Scientist: The target is an ArsR family transcriptional regulator from a Deltaproteobacteria bacterium: MHWDYWADLLKAMAHPIRLKILERLLEDDACVKDLWGCLDLPQAVVSQHLAILRNKGIVKCQREGNTVRYYVRDPKVREIIIMLKEEKDASV

The starting nanobody, numbered sequentially like the target, is: QVQLVESGGGLVQVGGSLRLSCVVSGSDSNNYIMGWYRQAPGKRREMVADITPGGLTLYAGSVKGRFTISRDNAKKTSYLQMNNVKPEDTGVYYCRLILDIIYWGQGTQVTVSS

Computed backbone of the complex, before any changes:
């Protein structure tokens, strides 16, 4: 059981902006190169939170031609966000 | 080296069904995230369905209740069952795998005719 791993992962996700970033990266690849516009947040704010997620290995980027795609690499993070999304949709 | 091969695309009538397959080769691990994306002419590529190694699924709102993503880890294959298809489902369907990096298939055309 790797509770230290899970604790570090959950701490890295524990911010409303970072949760919004993660949700958006799962739903709409088209916003990858203009994520701040899609979230209606300043570029600097989004970049700061993306750096936190990247430093923890939760989000990665990959060059695709002239663009860079950000994606959620960690499959456990994806599962957590999917579960939270289903709770959000069910509660509304 | 990881390769993705889509199949099952073609012509389907409105209200009909079609099943797409994506075979993964070149990976010994099943610890990958598999998804289906589509792109209609003049539009951006959009997520259709996603499935984790643990079997949790995510669907675009436009296909929820009509499409089902599944995976067979023994065959290294993902399926997209498309039911009750609509004209707006027309496009090129790509499978996408996330392992060490993102891998994309070459795409398979789905055309919904009335």
């Amino acid at each position: 059981m790797h509770w230290d791993y899970w604790a570090d992962l959950l701490k890295a996700m524990a911010h409303p902006i970072r949760l919004k970033i993660l949700e958006r990266l799962l739903e709409d690849d088209a916003c990858v190169k203009d994520l701040w516009g899609c979230l209606d947040l300043p570029q600097a704010v989004v970049s700061q939170h993306l750096a936190i997620l990247r430093n923890k290995g939760i989000v990665k980027c990959q060059r695709e031609g002239n663009t860079v795609r950000y994606y959620v690499r960690d499959p456990k993070v994806r599962e957590i966000i999917i579960m939270l999304k289903e709770e959000k949709d069910a509660s509304v | 080296q990881v390769q993705l091969v889509e199949s099952g695309g073609g012509l389907v009538q409105v209200g009909g069904s079609l099943r797409l397959s994506c075979v993964v080769s070149g990976s010994d691990s099943n610890n990958y995230i598999m998804g289906w994306y589509r792109q209609a002419p003049g539009k951006r590529r959009e997520m259709v369905a996603d499935i984790t190694p643990g079997g949790l699924t995510l669907y675009a709102g436009s296909v929820k209740g009509r499409f089902t993503i599944s995976r067979d880890n023994a065959k290294k294959t993902s399926y997209l069952q498309m039911n009750n298809v609509k004209p707006e489902d027309t496009g090129v369907y790509y499978c996408r795998l996330i392992l060490d990096i993102i891998y994309w298939g070459q795409g398979t055309q789905v055309t919904v005719s009335s």

Colleague: All structures and outcomes here are computed, and none has been confirmed by experiment.

Scientist: Might a nanobody mutant with p.Leu56Tyr, p.Leu58Arg and p.Asp100Ser be expected to bind more poorly?

Colleague: Yes, far poorer binding is expected, with no reliable pose. In the parent, CDR2's Leu56 rests against target Glu79, Ile82 and Met83, and Leu58 against target Leu26, Ile82 and Lys85. Extra bulk and charge may disturb this largely hydrophobic patch. CDR3's Asp100 only grazes the target.

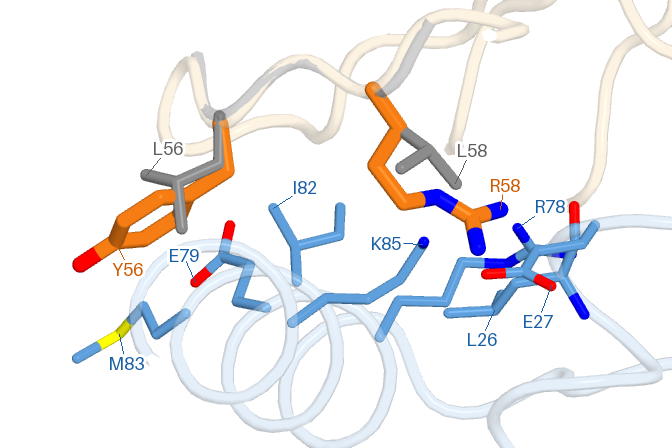
The p.Leu58Arg and p.Leu56Tyr mutations overlaid on the parent's pose near target Leu26, Ile82 and Met83, with old side chains gray, new ones orange and target residues blue. Here and below, any dashes link polar atoms that lie close in one sampled model; the text follows the consensus of the predictions, so the two can differ.

Scientist: Is binding preserved, improved or reduced following p.Thr52Val and p.Leu56Glu?

Colleague: Sharply reduced, by prediction, and no dependable pose emerges. CDR2's Thr52 hydrogen-bonds to target Glu79, which valine's side chain cannot do. Glutamate at 56 would also bring negative charge beside that same acid. Either could be responsible.

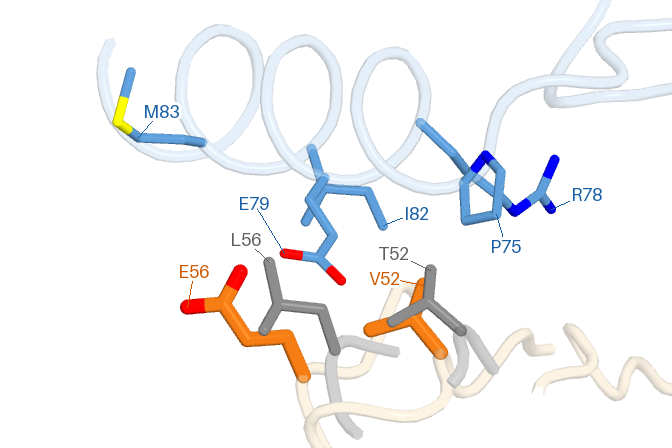
The p.Thr52Val and p.Leu56Glu mutations near target Glu79, Ile82 and Met83.

Scientist: Is binding gained or reduced with p.Pro53Asn, p.Asp100Glu and p.Ile102Val?

Colleague: Predicted binding is greatly reduced, and the placement is uncertain. The parent's Pro53, in CDR2, lies against target Pro75. Its Ile102, in CDR3, touches target Arg69 and Tyr71 and makes a backbone hydrogen bond to Gln62. Losing proline's rigidity might matter, but the mutations can't be separated.

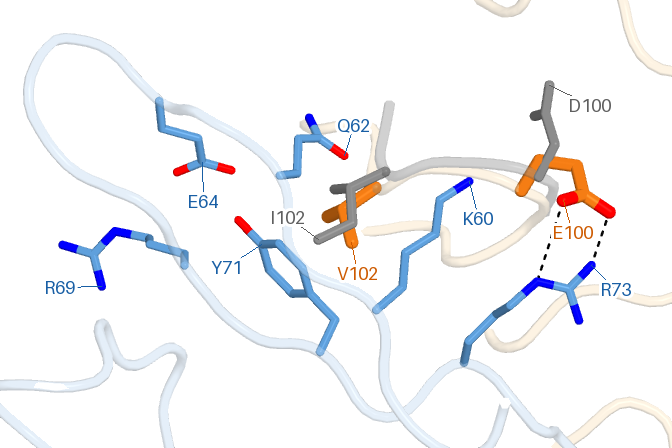
The p.Ile102Val and p.Asp100Glu mutations near target Lys60, Gln62, Arg69 and Tyr71.

Scientist: p.Gly54Arg with p.Leu58Tyr: keep or toss, binding-wise?

Colleague: Either; predicted binding is about the same, so the parent stays. CDR2's Arg54 replaces glycine's backbone hydrogen bond to target Glu79 with a salt bridge. Tyr58 retains leucine's contacts and adds a hydrogen bond to target Glu27. The new contacts bring no evident net benefit.

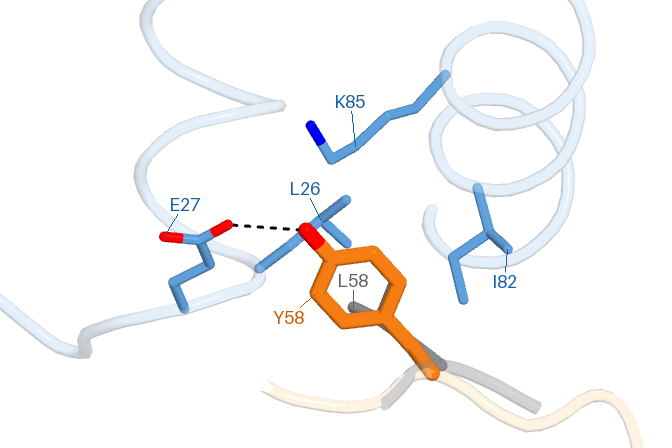
The p.Leu58Tyr mutation near target Leu26, Glu27, Ile82 and Lys85.

Scientist: Gain, loss or no change from p.Asn31Val, p.Ile33Tyr and p.Ile102Asp?

Colleague: A large predicted loss, without a credible pose. In CDR1, Asn31 just brushes target Pro75, while Ile33 sits against target Pro75 and Arg78, where tyrosine may be too big. Aspartate at 102 would also put a charge where isoleucine meets the ring of target Tyr71.

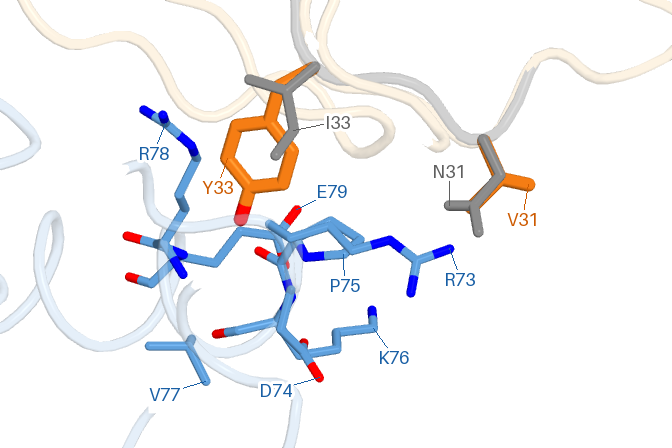
The p.Ile33Tyr and p.Asn31Val mutations overlaid on the parent's pose near target Pro75 and Arg78.

Scientist: Do p.Gly54Trp and p.Leu56Glu undermine what the parent already does well?

Colleague: Yes, severely, in the prediction, and the mutant finds no convincing pose. The nanobody's Gly54 and Leu56 both meet target Glu79. Glutamate could repel it, and tryptophan could strain the loop, though arginine's fit at 54 argues against size alone.

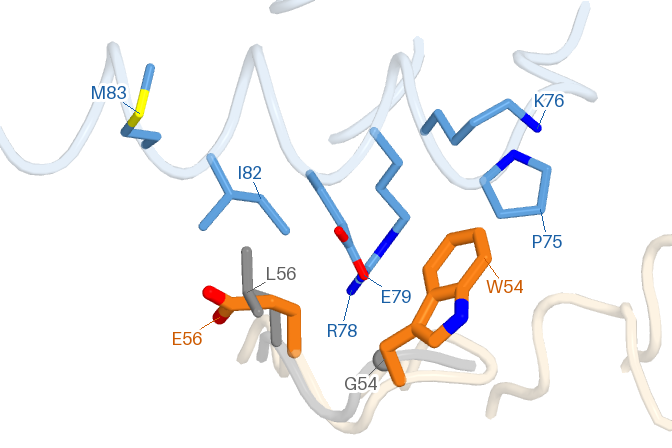
The p.Leu56Glu and p.Gly54Trp mutations near target Glu79, Ile82 and Met83.

Scientist: Might p.Ile33Trp with p.Gly54Asp be expected to weaken binding?

Colleague: Yes, it should be far weaker, with no trustworthy placement. Tryptophan may crowd target Pro75 and Arg78, where isoleucine fits, and aspartate would face target Glu79 with the same charge.

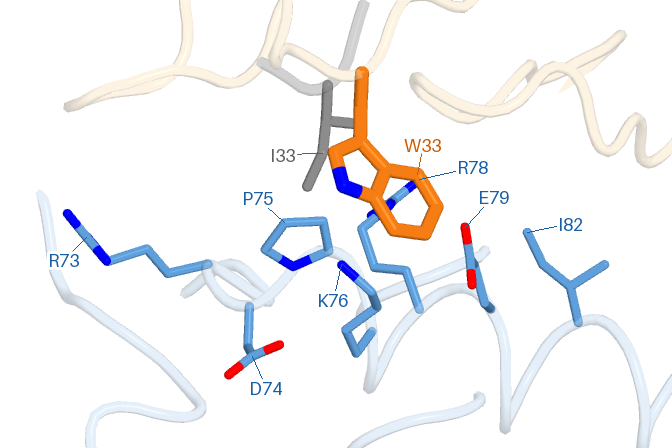
The p.Ile33Trp mutation near target Pro75, Arg78 and Glu79.

Scientist: Is binding preserved, improved or reduced following p.Ile33Thr and p.Leu56Val?

Colleague: Improved, the prediction says, and this mutant becomes the parent. Thr33 keeps its contact with target Arg78 but leaves Pro75. Val56 stays against target Glu79 and Ile82 but leaves Met83. Lost contacts don't explain a gain; perhaps the smaller, beta-branched pair lets the loops settle more comfortably.

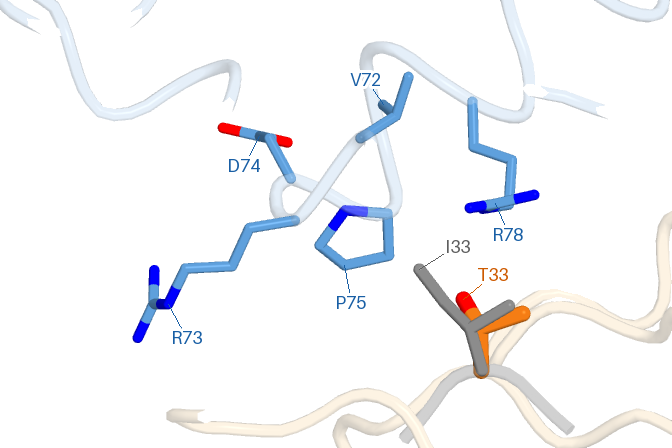
The p.Ile33Thr mutation near target Pro75 and Arg78.

Scientist: Is binding gained or reduced with p.Leu58Gln and p.Ile102Thr?

Colleague: Heavily reduced, as modelled. Gln58 hydrogen-bonds to the backbone of target Leu26 and still touches Ile82, but gives up leucine's packing against Leu26 and Lys85. Thr102 keeps isoleucine's contacts with target Gln62 and Tyr71. That casts suspicion on position 58, and a new salt bridge from CDR3's Arg96 to target Asp29 doesn't rescue the mutant.

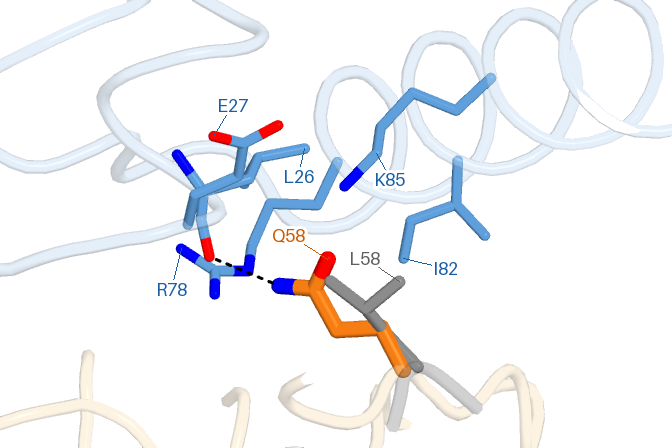
The p.Leu58Gln mutation near target Leu26, Ile82 and Lys85.

Scientist: p.Leu58Gln with p.Leu99Asn: keep or toss?

Colleague: Toss; predicted binding worsens. Gln58 again bonds to target Leu26's backbone and loses Lys85. In CDR3, Asn99 loses leucine's backbone hydrogen bond to target Arg73 and hardly reaches it, although the neighboring Asp100 gains a salt bridge there. Both changed sites give something up.

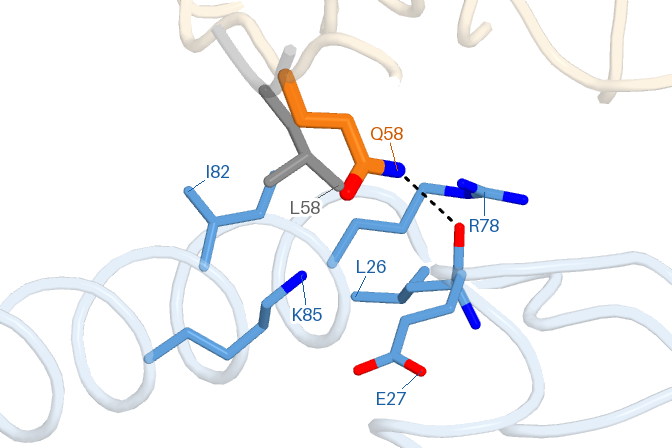
The p.Leu58Gln mutation with target Leu26, Glu27, Ile82 and Lys85.

Scientist: Gain, loss or no change from p.Asp50Gln and p.Leu99Trp?

Colleague: A predicted gain, and both mutations carry forward. Asp50, at the base of CDR2, forms a salt bridge with target Arg78. The longer, neutral Gln50 instead hydrogen-bonds to both that arginine and target Leu26's backbone. Trp99 simply retains the backbone bond to target Arg73, and framework Tyr37 gains one to target Glu27's backbone. Glutamine's bridging is a plausible cause, though it isn't tested alone.

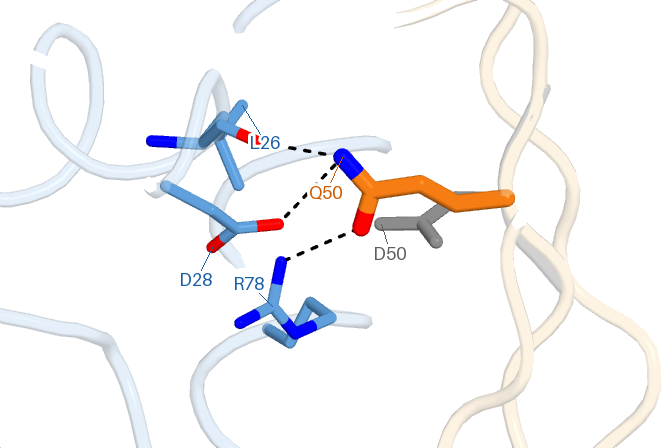
The p.Asp50Gln mutation near target Leu26, Asp28 and Arg78.

Scientist: Do p.Gln50Asp and p.Gly54Arg undermine the parent's strengths?

Colleague: Yes, binding is expected to weaken. Asp50 and Arg54 form salt bridges with target Arg78 and Glu79, respectively, but the hydrogen bonds to the target's Leu26 and Glu27 backbone disappear. Since Arg54 is tolerated earlier alongside Tyr58, I suspect the loss of glutamine.

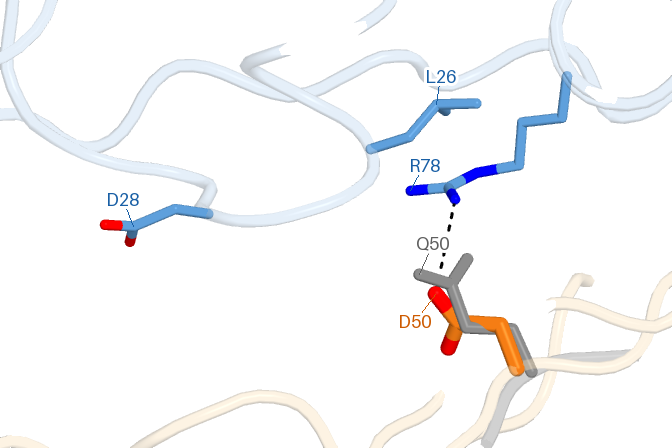
The p.Gln50Asp mutation near target Leu26, Asp28 and Arg78.

Scientist: Might the mutant with p.Leu58Gln and p.Trp99Asn be expected to bind more poorly?

Colleague: Yes, poorer binding is expected. Of leucine's partners on the target, Gln58 holds only Ile82, and Asn99 drops the backbone bond to target Arg73. Every mutant carrying Gln58 fares worse, which suggests this patch prefers a more hydrophobic side chain, though glutamine always comes with another mutation.

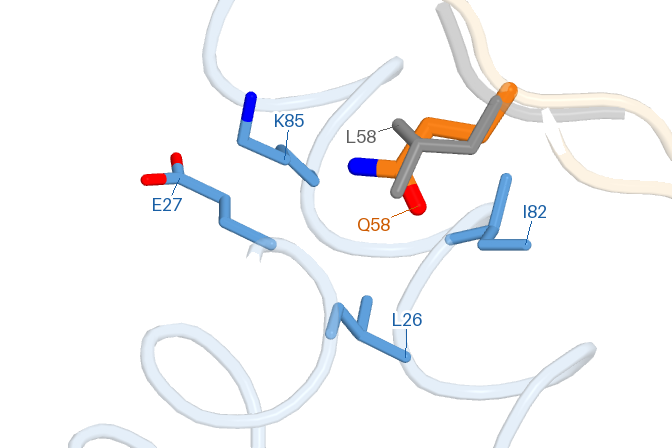
The p.Leu58Gln mutation beside target Leu26, Ile82 and Lys85.

Scientist: Is binding preserved, improved or reduced following p.Thr52Asp and p.Ile102Phe?

Colleague: Much reduced in the prediction, with no settled pose. The parent's Thr52 touches target Arg78 and hydrogen-bonds to Glu79, which aspartate would probably repel. Phenylalanine may also be too bulky where Ile102 meets target Tyr71.

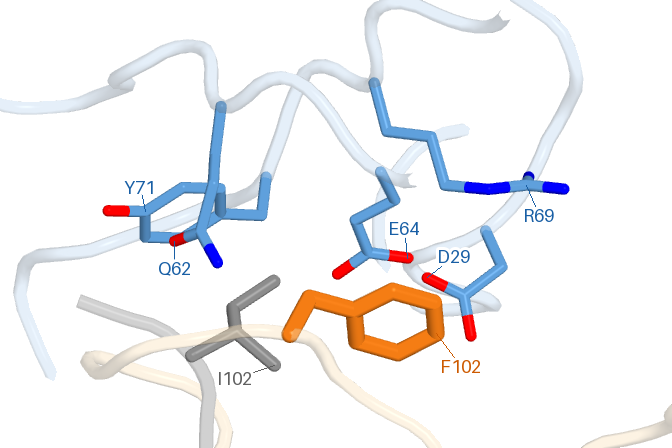
The p.Ile102Phe mutation overlaid on the parent's pose near target Gln62, Arg69 and Tyr71.

Scientist: Is binding gained or reduced with p.Trp99Asn, p.Ile101Pro and p.Ile102Thr?

Colleague: Gained, by prediction, making this the new parent. Asn99 trades the backbone bond to target Arg73 for one to Tyr71, and still hydrogen-bonds to Arg73. Thr102 switches its backbone bond from target Gln62 to Tyr71, and the nanobody's Arg96 pairs with target Asp29. Pro101, like the isoleucine before it, scarcely touches the target. Asn99 and Thr102 both appear in weaker mutants, so proline may shape CDR3 to suit them, or Gln58 may have masked their value.

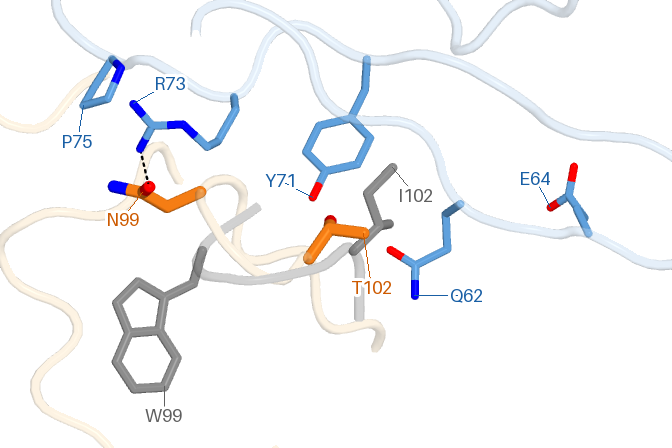
The p.Ile102Thr and p.Trp99Asn mutations near target Gln62, Tyr71 and Arg73.

Scientist: p.Thr33Asp with p.Val56Lys: keep or toss?

Colleague: Toss; modelled binding is far worse. Asp33 adds a salt bridge to target Arg78, and Lys56 adds one to target Glu86 while leaving Glu79. But the nanobody's Thr52, Leu58 and Ile98 lose their packing against target Arg78, Ile82 and Tyr71, respectively. Exposed charge pairs often gain little over contact with water, and here they may cost a close fit.

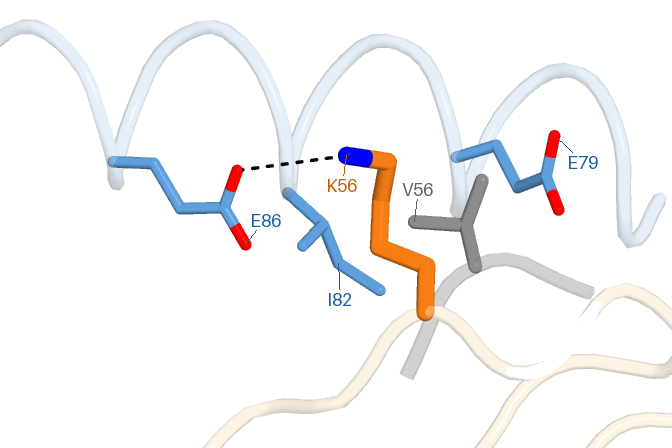
The p.Val56Lys mutation near target Glu79, Ile82 and Glu86.

Scientist: Gain, loss or no change from p.Asn31Ala and p.Arg96Thr?

Colleague: A large computed loss. Ala31 skims target Pro75 much as asparagine does, but Thr96 loses arginine's salt bridge to target Asp29 and makes no lasting contact. The nanobody's Ile98 and Thr102 also lose interactions with target Tyr71, and its Asn99 loses the bond to target Arg73. Arg96 may therefore help position the whole of CDR3.

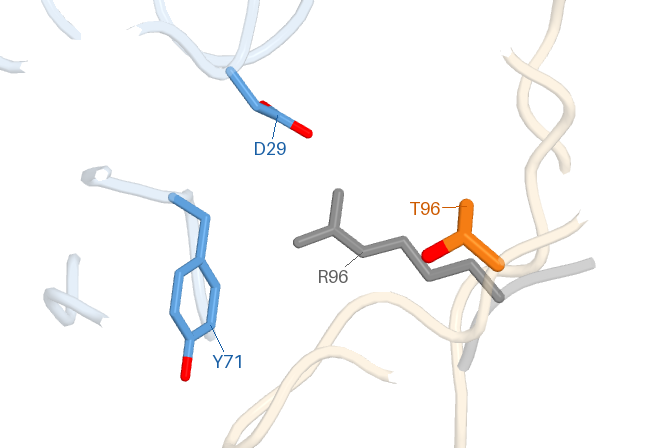
The p.Arg96Thr mutation near target Asp29 and Tyr71.

Scientist: Do p.Gly54Phe and p.Gly55Tyr undermine what the parent does well?

Colleague: Yes, predicted binding falls steeply. Phe54 leans on target Glu79 but loses glycine's backbone hydrogen bond, without the salt bridge arginine offers there. Gly55 is only marginally near that glutamate, and Tyr55 finds no stable partner. Glycine permits backbone angles that other residues resist, so replacing both may strain the CDR2 turn.

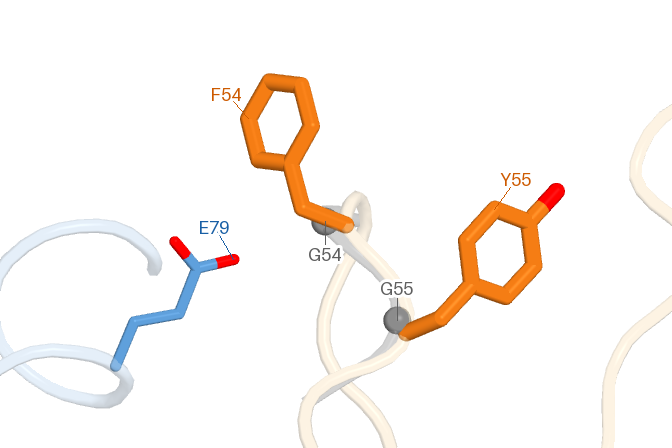
The p.Gly54Phe and p.Gly55Tyr mutations near target Glu79.

Scientist: Might p.Asn99Glu with p.Asp100Tyr be expected to weaken binding?

Colleague: Yes, much weaker binding is expected. Glu99 touches target Arg73 and Pro75 and forms a salt bridge with Arg78, but asparagine's hydrogen bonds vanish, as does the backbone bond from the nanobody's Thr102 to target Tyr71. Asp100 now packs against target Lys60 and Arg73, with a salt bridge to the lysine, and Tyr100 keeps none of that. CDR3 seems to lose its alignment with the target strand.

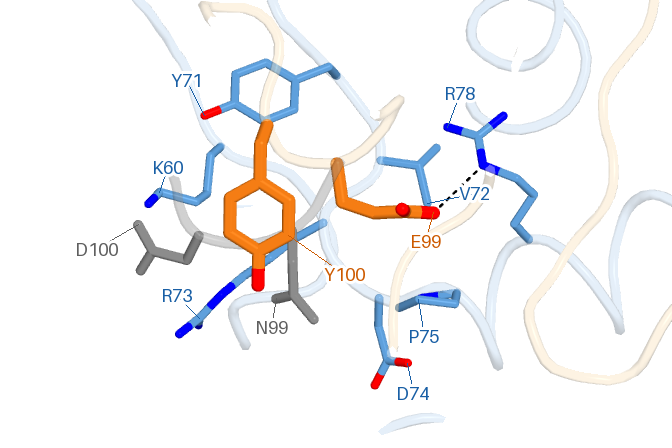
The p.Asn99Glu and p.Asp100Tyr mutations near target Lys60, Tyr71, Arg73 and Arg78.

Scientist: Which design comes out best overall?

Colleague: The current parent, which differs from the start by p.Ile33Thr, p.Asp50Gln, p.Leu56Val, p.Leu99Asn, p.Ile101Pro and p.Ile102Thr. Its predicted binding is far better, and its interface is modelled with confidence. Its sequence is: QVQLVESGGGLVQVGGSLRLSCVVSGSDSNNYTMGWYRQAPGKRREMVAQITPGGVTLYAGSVKGRFTISRDNAKKTSYLQMNNVKPEDTGVYYCRLINDPTYWGQGTQVTVSS

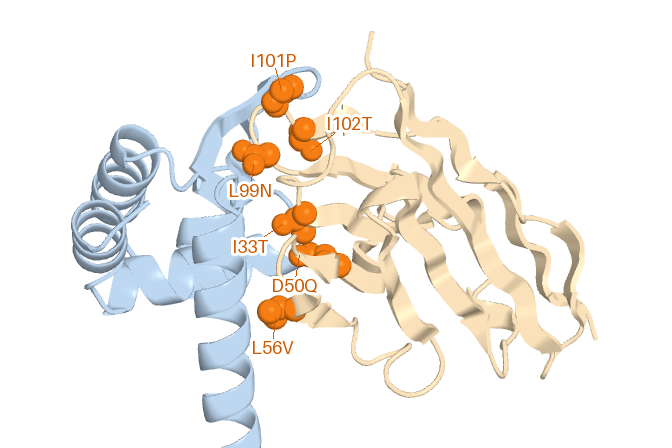
The final complex, with the target pale blue, the nanobody pale orange and side chains that differ from the start as orange spheres.

Scientist: So what does this target want from a binder?

Colleague: Around the target helix bearing Arg78, Glu79 and Ile82, the predictions favor compact, uncharged binder residues: threonine at 33, valine at 56, and threonine at 52 with its hydroxyl bonded to Glu79, followed by a proline and a pair of glycines. Glutamine at 50 links target Arg78 to the Leu26 backbone. Position 58 suits a hydrophobic side chain against target Leu26 and Ile82, with leucine retained and tyrosine apparently tolerated.

In CDR3, they favor Ile98 packing against target Tyr71 and Arg78, and Asn99 and Thr102 making backbone bonds to Tyr71, accompanied by Pro101. The binder's Arg96 and Asp100 supply charges opposite target Asp29 and Lys60.

They disfavor large aromatics at binder positions 33, 54 and 55, acids facing target Glu79, glutamine at 58, and new salt bridges that displace packing or backbone hydrogen bonds. Because the mutations always come in groups, these preferences are inferred from combinations.